Side-chain variation in an antibody Fv against a DUF1330 domain-containing protein

The starting design was an antibody Fv that sat across a largely helical face of a DUF1330 domain-containing protein from Chloroflexota, touching it with all three heavy-chain CDR loops and the first and third light-chain loops. All structures and binding effects described here were computed, and none was tested experimentally.

Target sequence: MATVKAWYYSPEYTKLREIRQSASTGNLIFAEGIDPEPVRDKEPEAGGYVIADIEITDMDTYATYRAGVPDTIAAHGGRFLVRGAEGEPTEGDWAPKRVVVIEFESLERAKAWYHSPEYSELKKIRQTASSGNVIFAAGI

Starting design: VH: EVQLQQPGPVLVKPGPSVKISCKASGFTFTSGYMHWVKQSHGKSLEWIGLVHPGNGGTYYNQQFKGKATLTVDTSSSTAYMDLNSLTSEDSAVYYCTRRGYLSLIFDVWGTGTTVTVSS VL: QIVLTQSPALMAASPGEKVTITCSVSSSDEVGLLHWYQQKSETSPKPWIYGTSKLASGVPVRFSGSGSGTSYSLTISSMEAEDAATYYCQQNDYHPVTFGGGTKLEIK

Structure prediction before any mutation:
């Protein structure tokens, strides 16, 4: 967290940020990550990411989802980078309560996980116990 | 009857490898993940990793990465663990255990295989 | 990784005595549920308490589980001789899955 804020508020980036802000609108947050497991031997060249903004509406039911999901992610070669951190609003009004970022070796692997039979059952539990947005993003 | 059948005690020498089977019966093999656990004599349980019963996808505890290799033969409803480069530190009881996709716990435990690495 | 610290490591209780075993979690807020296994000599662990407070099938009602955050417990309201065993707490919210060091419970 300290390193990303040092960059964001640096004199060098501040000039570029002002240019971006004059030409665009949007939301920007900071979120605290976790130490990823497993440790990769080699970083993926073009990873696949699942990014979510989750608001829990039923804590007890959501806990069941939370307990079951790690096996499914691990079996598809994925790992959490952010797991439920509150987003710190930096630009705009977006203040997500629970930010999730999951990294897979590719977008194809991320989609295979999301649509797998075993995750599909857990997804139903998440959707009844929470609201929010879940998206895929390709890495570079 | 729901069970995970493992072989009985194995006595091996340091250096080579051993392969331990875990045969499922009484439940659908592909209805949960197969996990493996090590228990050294008189000590706690250590999680080794998991394997997907259909596609063979694995995840290892970092402590066992390179030591254990987990595989499945879906057609025979059997999981395997291969332990390589055996030392006395590998002497333990090894369990396979199943966790159903919606289960909160390891709901089926294997009979356990005692591996003794003679020094 | 999540470290589970059980206390005490070893204890004994007389028949009828109340027993409490604790499990402390190194991380809070992200461990939502804690589980307990009973293991007797020469046998596989058995599911005992799951989802923090739910009894596994066949577990006597004198057992209960409770806790949240970083502090969890297993309680026996009235010790019986058959309750002598080793009890392990476990979390599987995070990989690697981790177990507590165990509490060996003996009958006096």
């Amino acid at each position: 967290m300290a390193t990303v804020k040092a960059w964001y508020y640096s004199p060098e980036y501040t000039k570029l940020r002002e240019i971006r802000q004059s030409a665009s609108t949007g939301n920007l947050i900071f979120a605290e990550g976790i130490d990823p497991e497993p440790v990769r031997d080699k970083e993926p060249e073009a990873g696949g990411y699942v990014i979510a903004d989750i608001e829990i509406t039923d804590m007890d039911t959501y806990a069941t989802y939370r307990a079951g999901v790690p096996d499914t992610i691990a079996a598809h070669g994925g790992r959490f980078l952010v797991r439920g951190a509150e987003g710190e609003p930096t630009e705009g009004d977006w203040a997500p309560k629970r930010v999730v970022v999951i990294e897979f070796e590719s977008l194809e692997r991320a989609k295979a996980w999301y649509h797998s039979p075993e995750y599909s059952e857990l997804k139903k539990i998440r959707q009844t116990a929470s609201s929010g947005n879940v998206i895929f993003a390709a890495g570079i | 009857e729901v069970q995970l059948q493992q072989p009985g005690p194995v006595l091996v020498k340091p250096g080579p490898s051993v392969k331990i089977s875990c045969k499922a019966s009484g439940f659908t093999f592909t209805s949960g993940y197969m996990h493996w656990v090590k228990q050294s004599h008189g000590k706690s349980l250590e999680w080794i990793g998991l394997v997907h019963p259909g596609n063979g996808g694995t995840y290892y505890n970092q402590q066992f990465k390179g030591k254990a290799t987990l595989t499945v033969d879906t057609s025979s409803s059997t999981a395997y663990m291969d332990l390589n480069s055996l030392t006395s530190e590998d002497s333990a009881v090894y369990y396979c255990t199943r966790r159903g996709y919606l289960s909160l716990i390891f709901d089926v435990w294997g009979t356990g295989t005692t591996v003794t690495v003679s020094s | 990784q999540i470290v589970l610290t059980q206390s005490p490591a070893l204890m004994a209780a007389s028949p009828g005595e109340k027993v409490t075993i604790t499990c402390s979690v190194s991380s809070s807020d992200e461990v939502g549920l804690l589980h307990w296994y009973q293991q007797k000599s020469e046998t596989s662990p058995k599911p005992w308490i799951y989802g923090t407070s739910k009894l596994a099938s066949g577990v006597p009602v004198r057992f209960s589980g409770s806790g949240s955050g970083t502090s969890y417990s297993l309680t026996i309201s009235s010790m019986e001789a058959e309750d002598a065993a080793t009890y392990y707490c476990q979390q599987n919210d995070y990989h690697p899955v981790t177990f507590g060091g165990g509490t060996k419970l003996e009958i006096k």

Numbering is sequential along each chain, and residues without a chain label belong to the target. Asp71 lay at the center of the site, met by heavy-chain Tyr33, His35, Leu50 and Arg99 and light-chain His95. Nearby, Arg66 engaged light-chain Asp93 and Tyr94. Each mutant was compared with its parent, the best design up to that point.

The first mutant changed light-chain Val31, which only grazed Arg66, to Phe. Predicted affinity increased, and the mutant became the parent. The ring lay against Ile56, Met59, Tyr62, Ala63 and Arg66, probably covering a largely nonpolar patch beyond valine's reach. Arg66 also switched its salt bridge from light-chain Asp93 to light-chain Asp29.

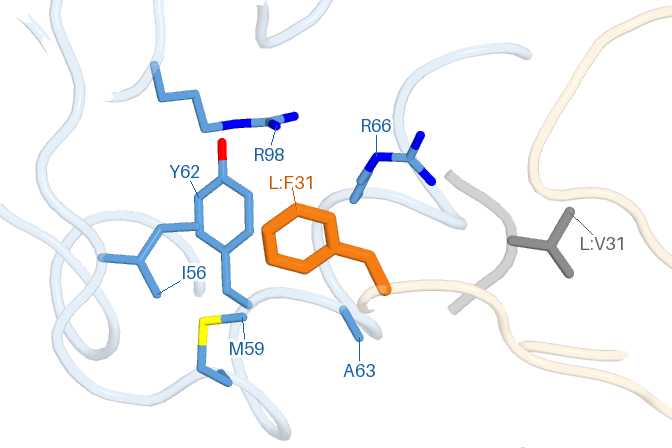
Light-chain Val31 (gray, overlaid on the new pose) to Phe (orange), with target Ile56, Met59, Tyr62 and Arg66 (blue). Only one of the repeated predictions is pictured each time, with dashes for its possible hydrogen bonds; the discussion ignores those that don't recur across predictions.

Heavy-chain Asn55 to Ser was paired with light-chain Asn92 to His; the former asparagine had brushed Ala75 and His76, the latter Ala67. The predicted effect was positive, and both swaps were kept. The serine made no lasting contact, while the histidine hydrogen-bonded to Asp71. That bond may have helped, but neither swap was tried alone.

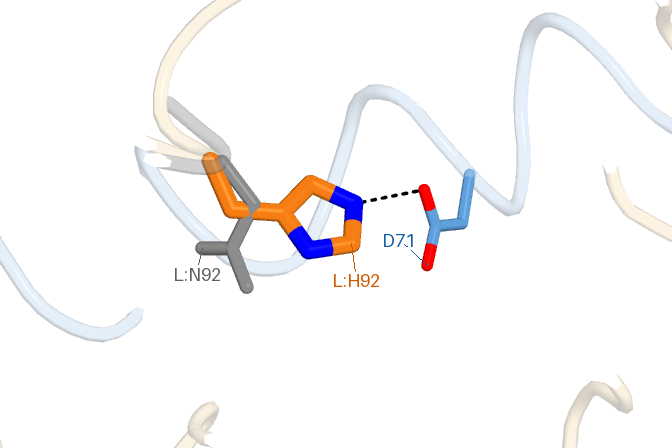
Light-chain Asn92 to His, with target Asp71.

Heavy-chain Tyr33, which rested on Asp71, Thr72 and Ala75, was changed to Val. The mutant scored below the parent. Valine scarcely reached Asp71, suggesting that the broad ring was needed to cover this stretch of helix.

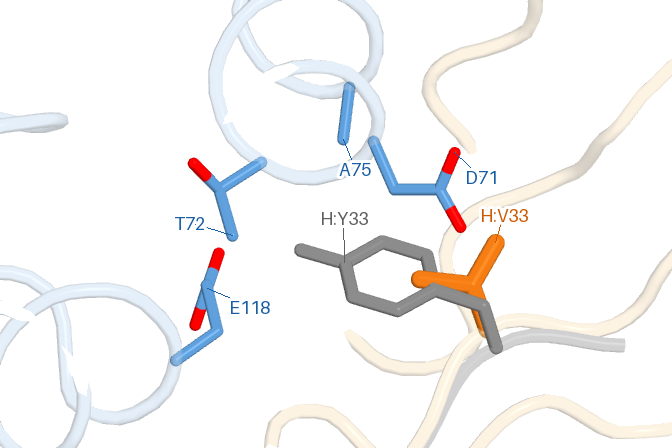
Heavy-chain Tyr33 to Val, with target Asp71, Thr72 and Ala75.

Heavy-chain Leu102 to Val came with light-chain Tyr94 to Phe. The leucine had grazed Thr64, while the tyrosine had hydrogen-bonded to Arg66 and leaned on Arg83. Predicted affinity was essentially unchanged, and the parent stayed. Valine met Glu121, Leu122 and Ile125, and phenylalanine lay against both arginines, so the hydroxyl appeared dispensable, unless the swaps offset each other.

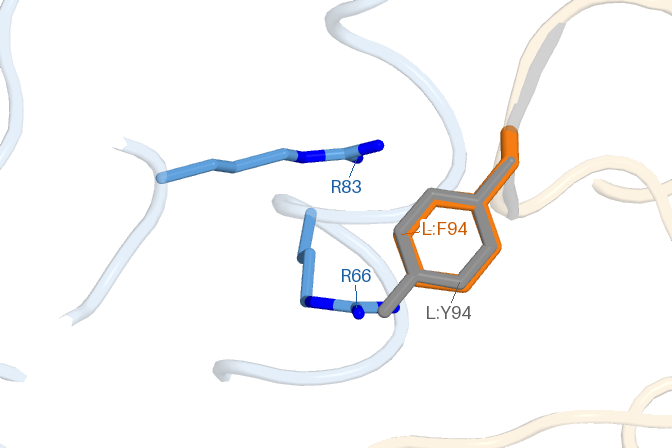
Light-chain Tyr94 to Phe, with target Arg66 and Arg83.

Light-chain Pro96, in marginal contact with Glu37, was changed to Glu. The predicted effect was strongly negative. No reliable pose emerged, so repulsion from Glu37 and loss of proline's loop constraint remained only possible explanations.

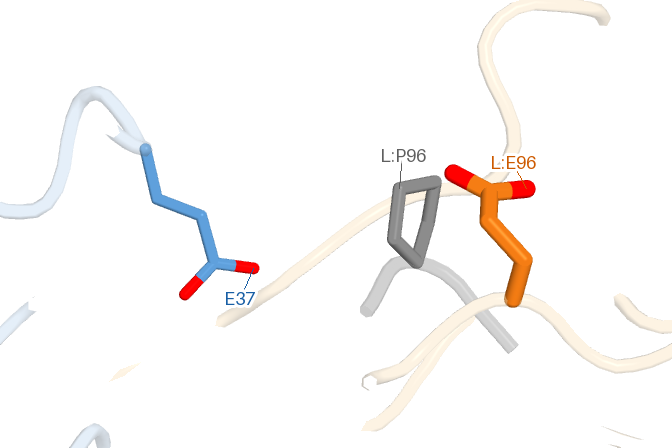
Light-chain Pro96 to Glu, with target Glu37.

Light-chain Asp29, the salt-bridge partner of Arg66, was changed to Gly. This mutant scored about level with the parent and was not adopted. Glycine made no stable contact, but light-chain Asp93 resumed the bridge, which probably compensated.

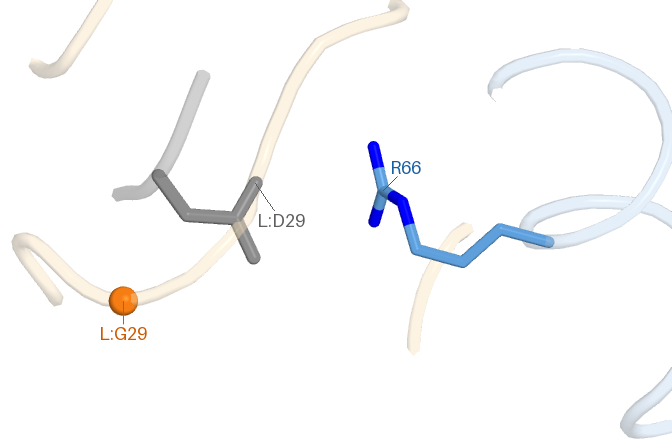
Light-chain Asp29 to Gly, with target Arg66.

Light-chain His95, which touched Pro70 and hydrogen-bonded to Asp71, was changed to Tyr. Predicted affinity decreased sharply. Tyrosine retained those partners and added Glu37, Pro38 and Ala74, so its contacts did not explain the loss. The larger ring may have crowded the interface.

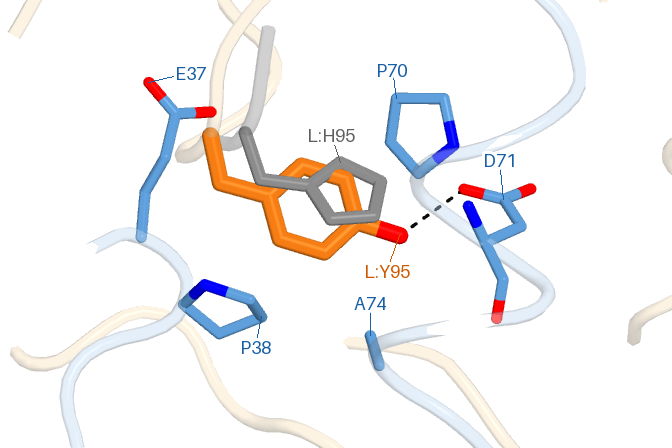
Light-chain His95 to Tyr, with target Glu37, Pro70 and Asp71.

Heavy-chain Tyr33 to Arg again replaced the ring lying over Asp71, Thr72 and Ala75. The mutant was expected to be a much weaker binder and could not be placed with confidence. A flexible positive side chain was apparently no substitute for the ring, even beside an aspartate.

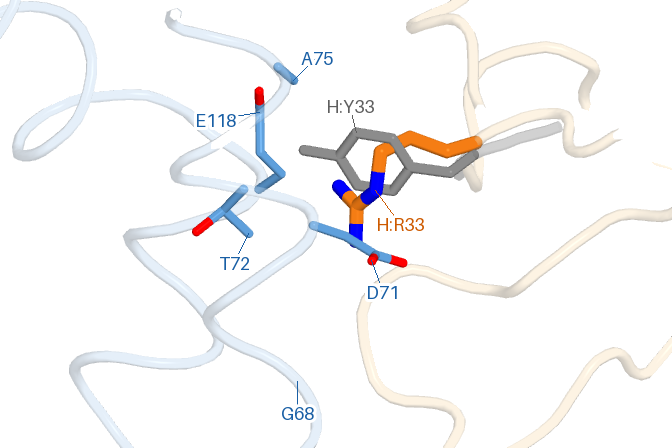
Heavy-chain Tyr33 to Arg, with target Asp71, Thr72 and Ala75.

Heavy-chain Tyr101, then resting against Glu121, was changed to Lys. The predicted effect was neutral, and the parent was retained. Lysine touched the same glutamate without forming a salt bridge, suggesting that either long side chain could serve.

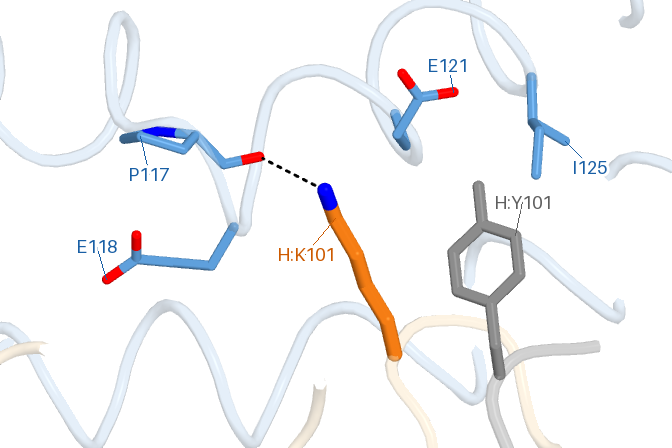
Heavy-chain Tyr101 to Lys, with target Glu118 and Glu121.

Light-chain Phe31 to Leu was combined with light-chain His95 to Leu. The phenylalanine had covered Ile56, Met59, Tyr62, Arg66 and Arg98, and the histidine had engaged Pro70 and Asp71. Predicted affinity was higher, and both swaps were carried forward. Light-chain Leu31 kept the patch except Arg98, while light-chain Leu95 touched only Pro70. The lost hydrogen bond was perhaps expendable because Asp71 had other partners, although the gain could not be assigned to either swap.

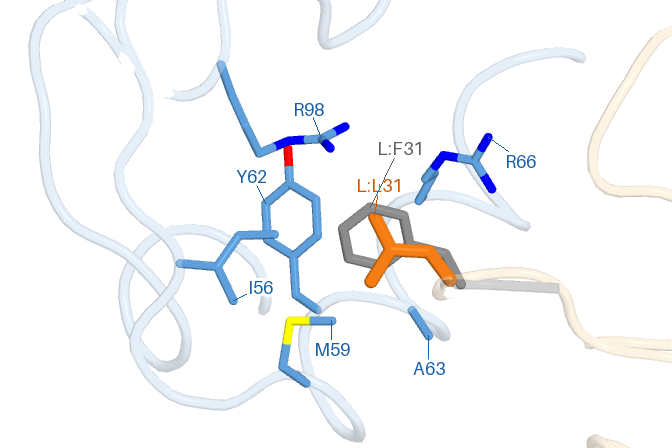
Light-chain Phe31 to Leu, with target Ile56, Met59, Tyr62 and Arg66.

Light-chain Leu31, now seated on Ile56, Met59, Tyr62 and Arg66, was changed to Ile. Predicted affinity decreased. Like the original valine, isoleucine only skimmed Arg66, suggesting that side chains branched next to the backbone could not extend into the patch.

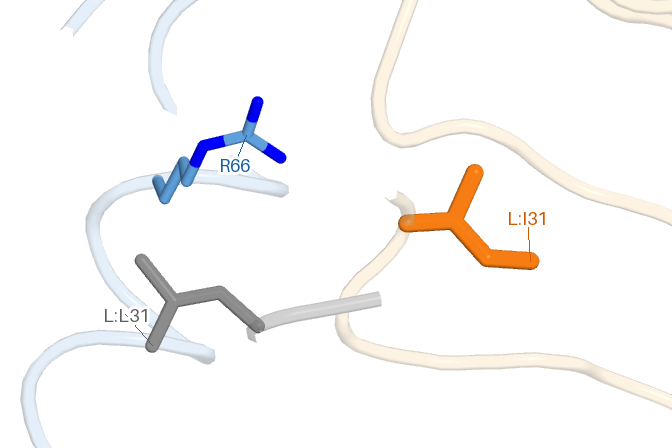
Light-chain Leu31 (overlaid on the new pose) to Ile, with target Arg66.

Heavy-chain Arg99 to Lys accompanied heavy-chain Leu104 to Ile. The arginine had formed a salt bridge with Asp71 and a hydrogen bond to the Ala67 backbone, and the leucine had touched Thr64. The mutant scored far below the parent. Lysine kept only the salt bridge, while isoleucine touched Thr64 and Ala67. The missing backbone bond was a plausible cause, though not an isolated one.

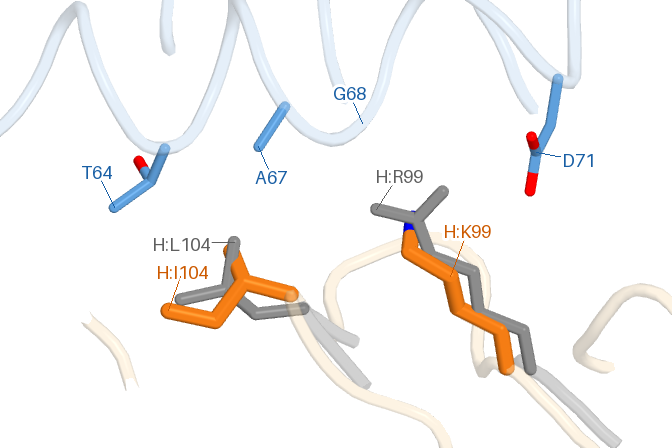
Heavy-chain Arg99 to Lys and heavy-chain Leu104 to Ile, with target Thr64, Ala67 and Asp71.

Light-chain Tyr94, still engaging Arg66 and Arg83, was changed to Leu. Predicted affinity was much lower. Leucine held Arg83 but lost Arg66, and heavy-chain Tyr33 parted from Ala75. Since phenylalanine had reached both arginines, a flat ring probably suited their planar charged groups.

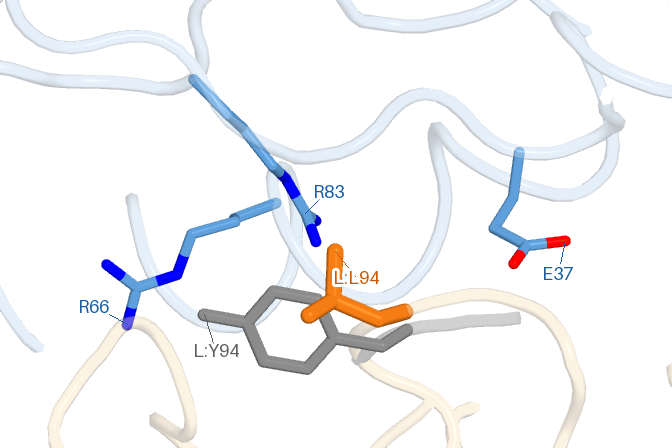
Light-chain Tyr94 to Leu, with target Arg66 and Arg83.

Heavy-chain Tyr101 to Gly and light-chain Leu95 to Phe replaced residues touching Glu118 and Pro70, respectively. The predicted effect was strongly negative. Glycine lost contact, while phenylalanine spread over Glu37, Pro70, Asp71 and Ala74. Crowding was conceivable, as with tyrosine at that position, but the glycine could also have loosened its loop.

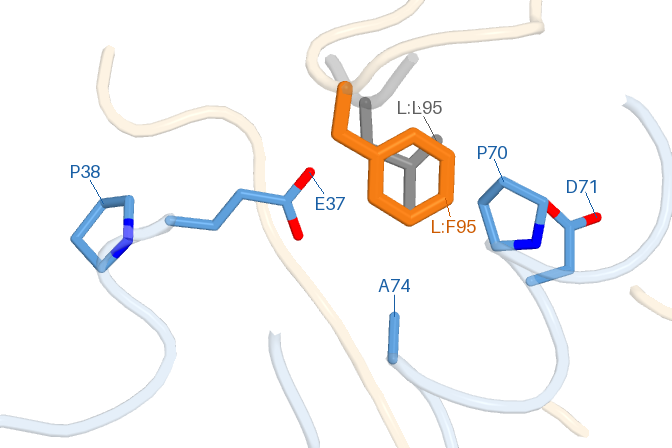
Light-chain Leu95 to Phe, with target Glu37, Pro70, Asp71 and Ala74.

Heavy-chain Arg99, which linked Asp71 and the Ala67 backbone, was changed to Asn. Predicted affinity decreased greatly, and no dependable pose was found. A short, neutral amide presumably lacked both the reach and the charge for this role.

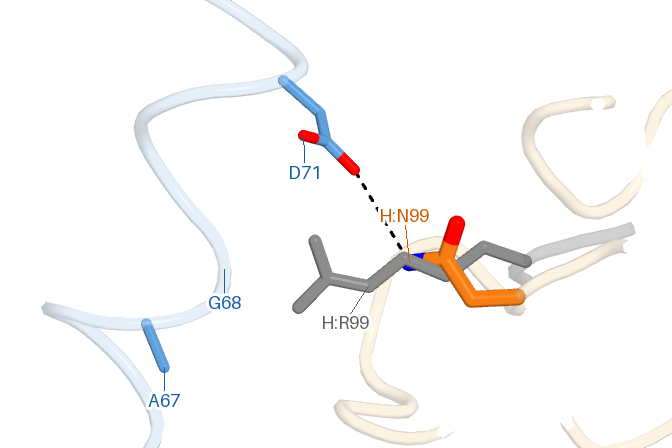
Heavy-chain Arg99 to Asn, with target Ala67, Gly68 and Asp71.

Heavy-chain Tyr59 to Phe was made with light-chain Tyr94 to Lys. The first tyrosine had touched Pro38 and Ala74 and hydrogen-bonded to the Val39 backbone; the second had held Arg66 and Arg83. The mutant was expected to be a weaker binder. Phenylalanine kept the packing and added Glu37 but lost the bond, while lysine hardly met the arginines, possibly through charge repulsion. Either swap could have been responsible.

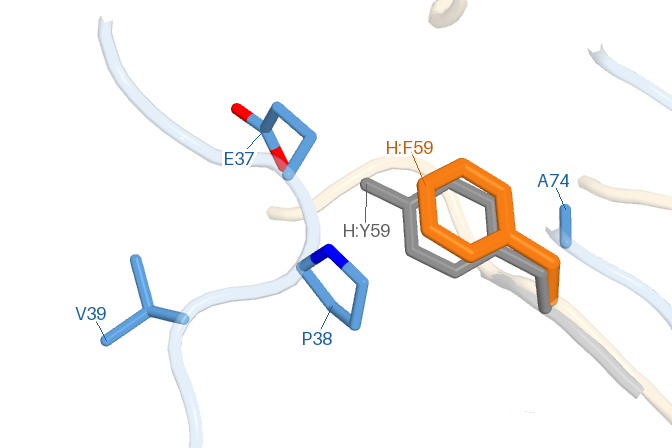
Heavy-chain Tyr59 to Phe, with target Pro38, Val39 and Ala74.

Heavy-chain Gly57 to Phe was joined with light-chain Tyr94 to Phe. The glycine had grazed Ala75, and the tyrosine had contacted Arg66 and Arg83. Predicted affinity was lower. The heavy-chain ring covered Ala74 through Gly77, and the light-chain ring retained both arginines without the hydrogen bond. Because the light-chain swap had appeared in a neutral mutant, replacing the flexible glycine seemed the likelier cause, though this was unproven.

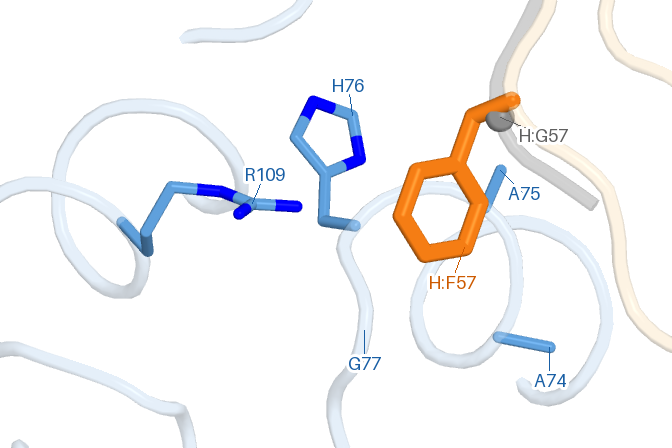
Heavy-chain Gly57 to Phe, with target Ala74, Ala75, His76 and Gly77.

The best design overall carried heavy-chain Asn55 to Ser and light-chain Val31 to Leu, Asn92 to His and His95 to Leu. Its predicted affinity was far higher than that of the starting design, and its interface was modeled with moderate confidence.

Final design: VH: EVQLQQPGPVLVKPGPSVKISCKASGFTFTSGYMHWVKQSHGKSLEWIGLVHPGSGGTYYNQQFKGKATLTVDTSSSTAYMDLNSLTSEDSAVYYCTRRGYLSLIFDVWGTGTTVTVSS VL: QIVLTQSPALMAASPGEKVTITCSVSSSDELGLLHWYQQKSETSPKPWIYGTSKLASGVPVRFSGSGSGTSYSLTISSMEAEDAATYYCQQHDYLPVTFGGGTKLEIK

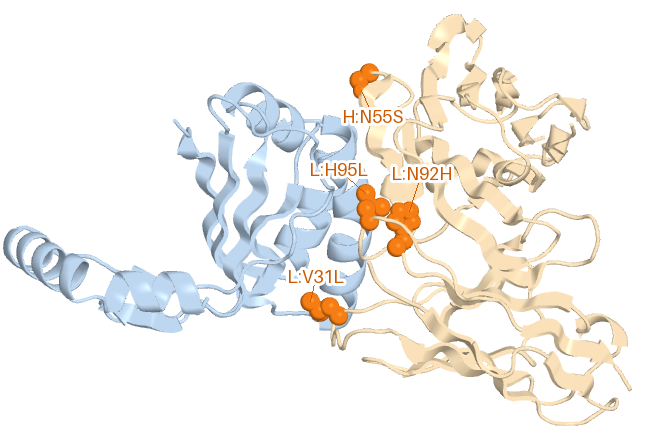
The final complex, with the target pale blue, the binder pale orange and side chains differing from the start as orange spheres.

Taken together, the predictions favored a binder that surrounded Asp71 with polar partners: heavy-chain Arg99, which also reached the Ala67 backbone, alongside heavy-chain His35 and light-chain His92. They favored aromatic rings at heavy-chain position 33, over the helix, and light-chain position 94, against Arg66 and Arg83. Leucine or phenylalanine suited light-chain position 31, facing Ile56, Met59 and Tyr62, and leucine was accommodated beside Pro70 at light-chain position 95.

The predictions disfavored replacing heavy-chain Tyr33 or Arg99 and, in the light chain, valine or isoleucine at position 31, leucine at 94, tyrosine and possibly phenylalanine at 95, and glutamate in place of proline at 96. Additional contacts alone did not reliably raise predicted affinity; the fit of each side chain to its patch appeared to matter more.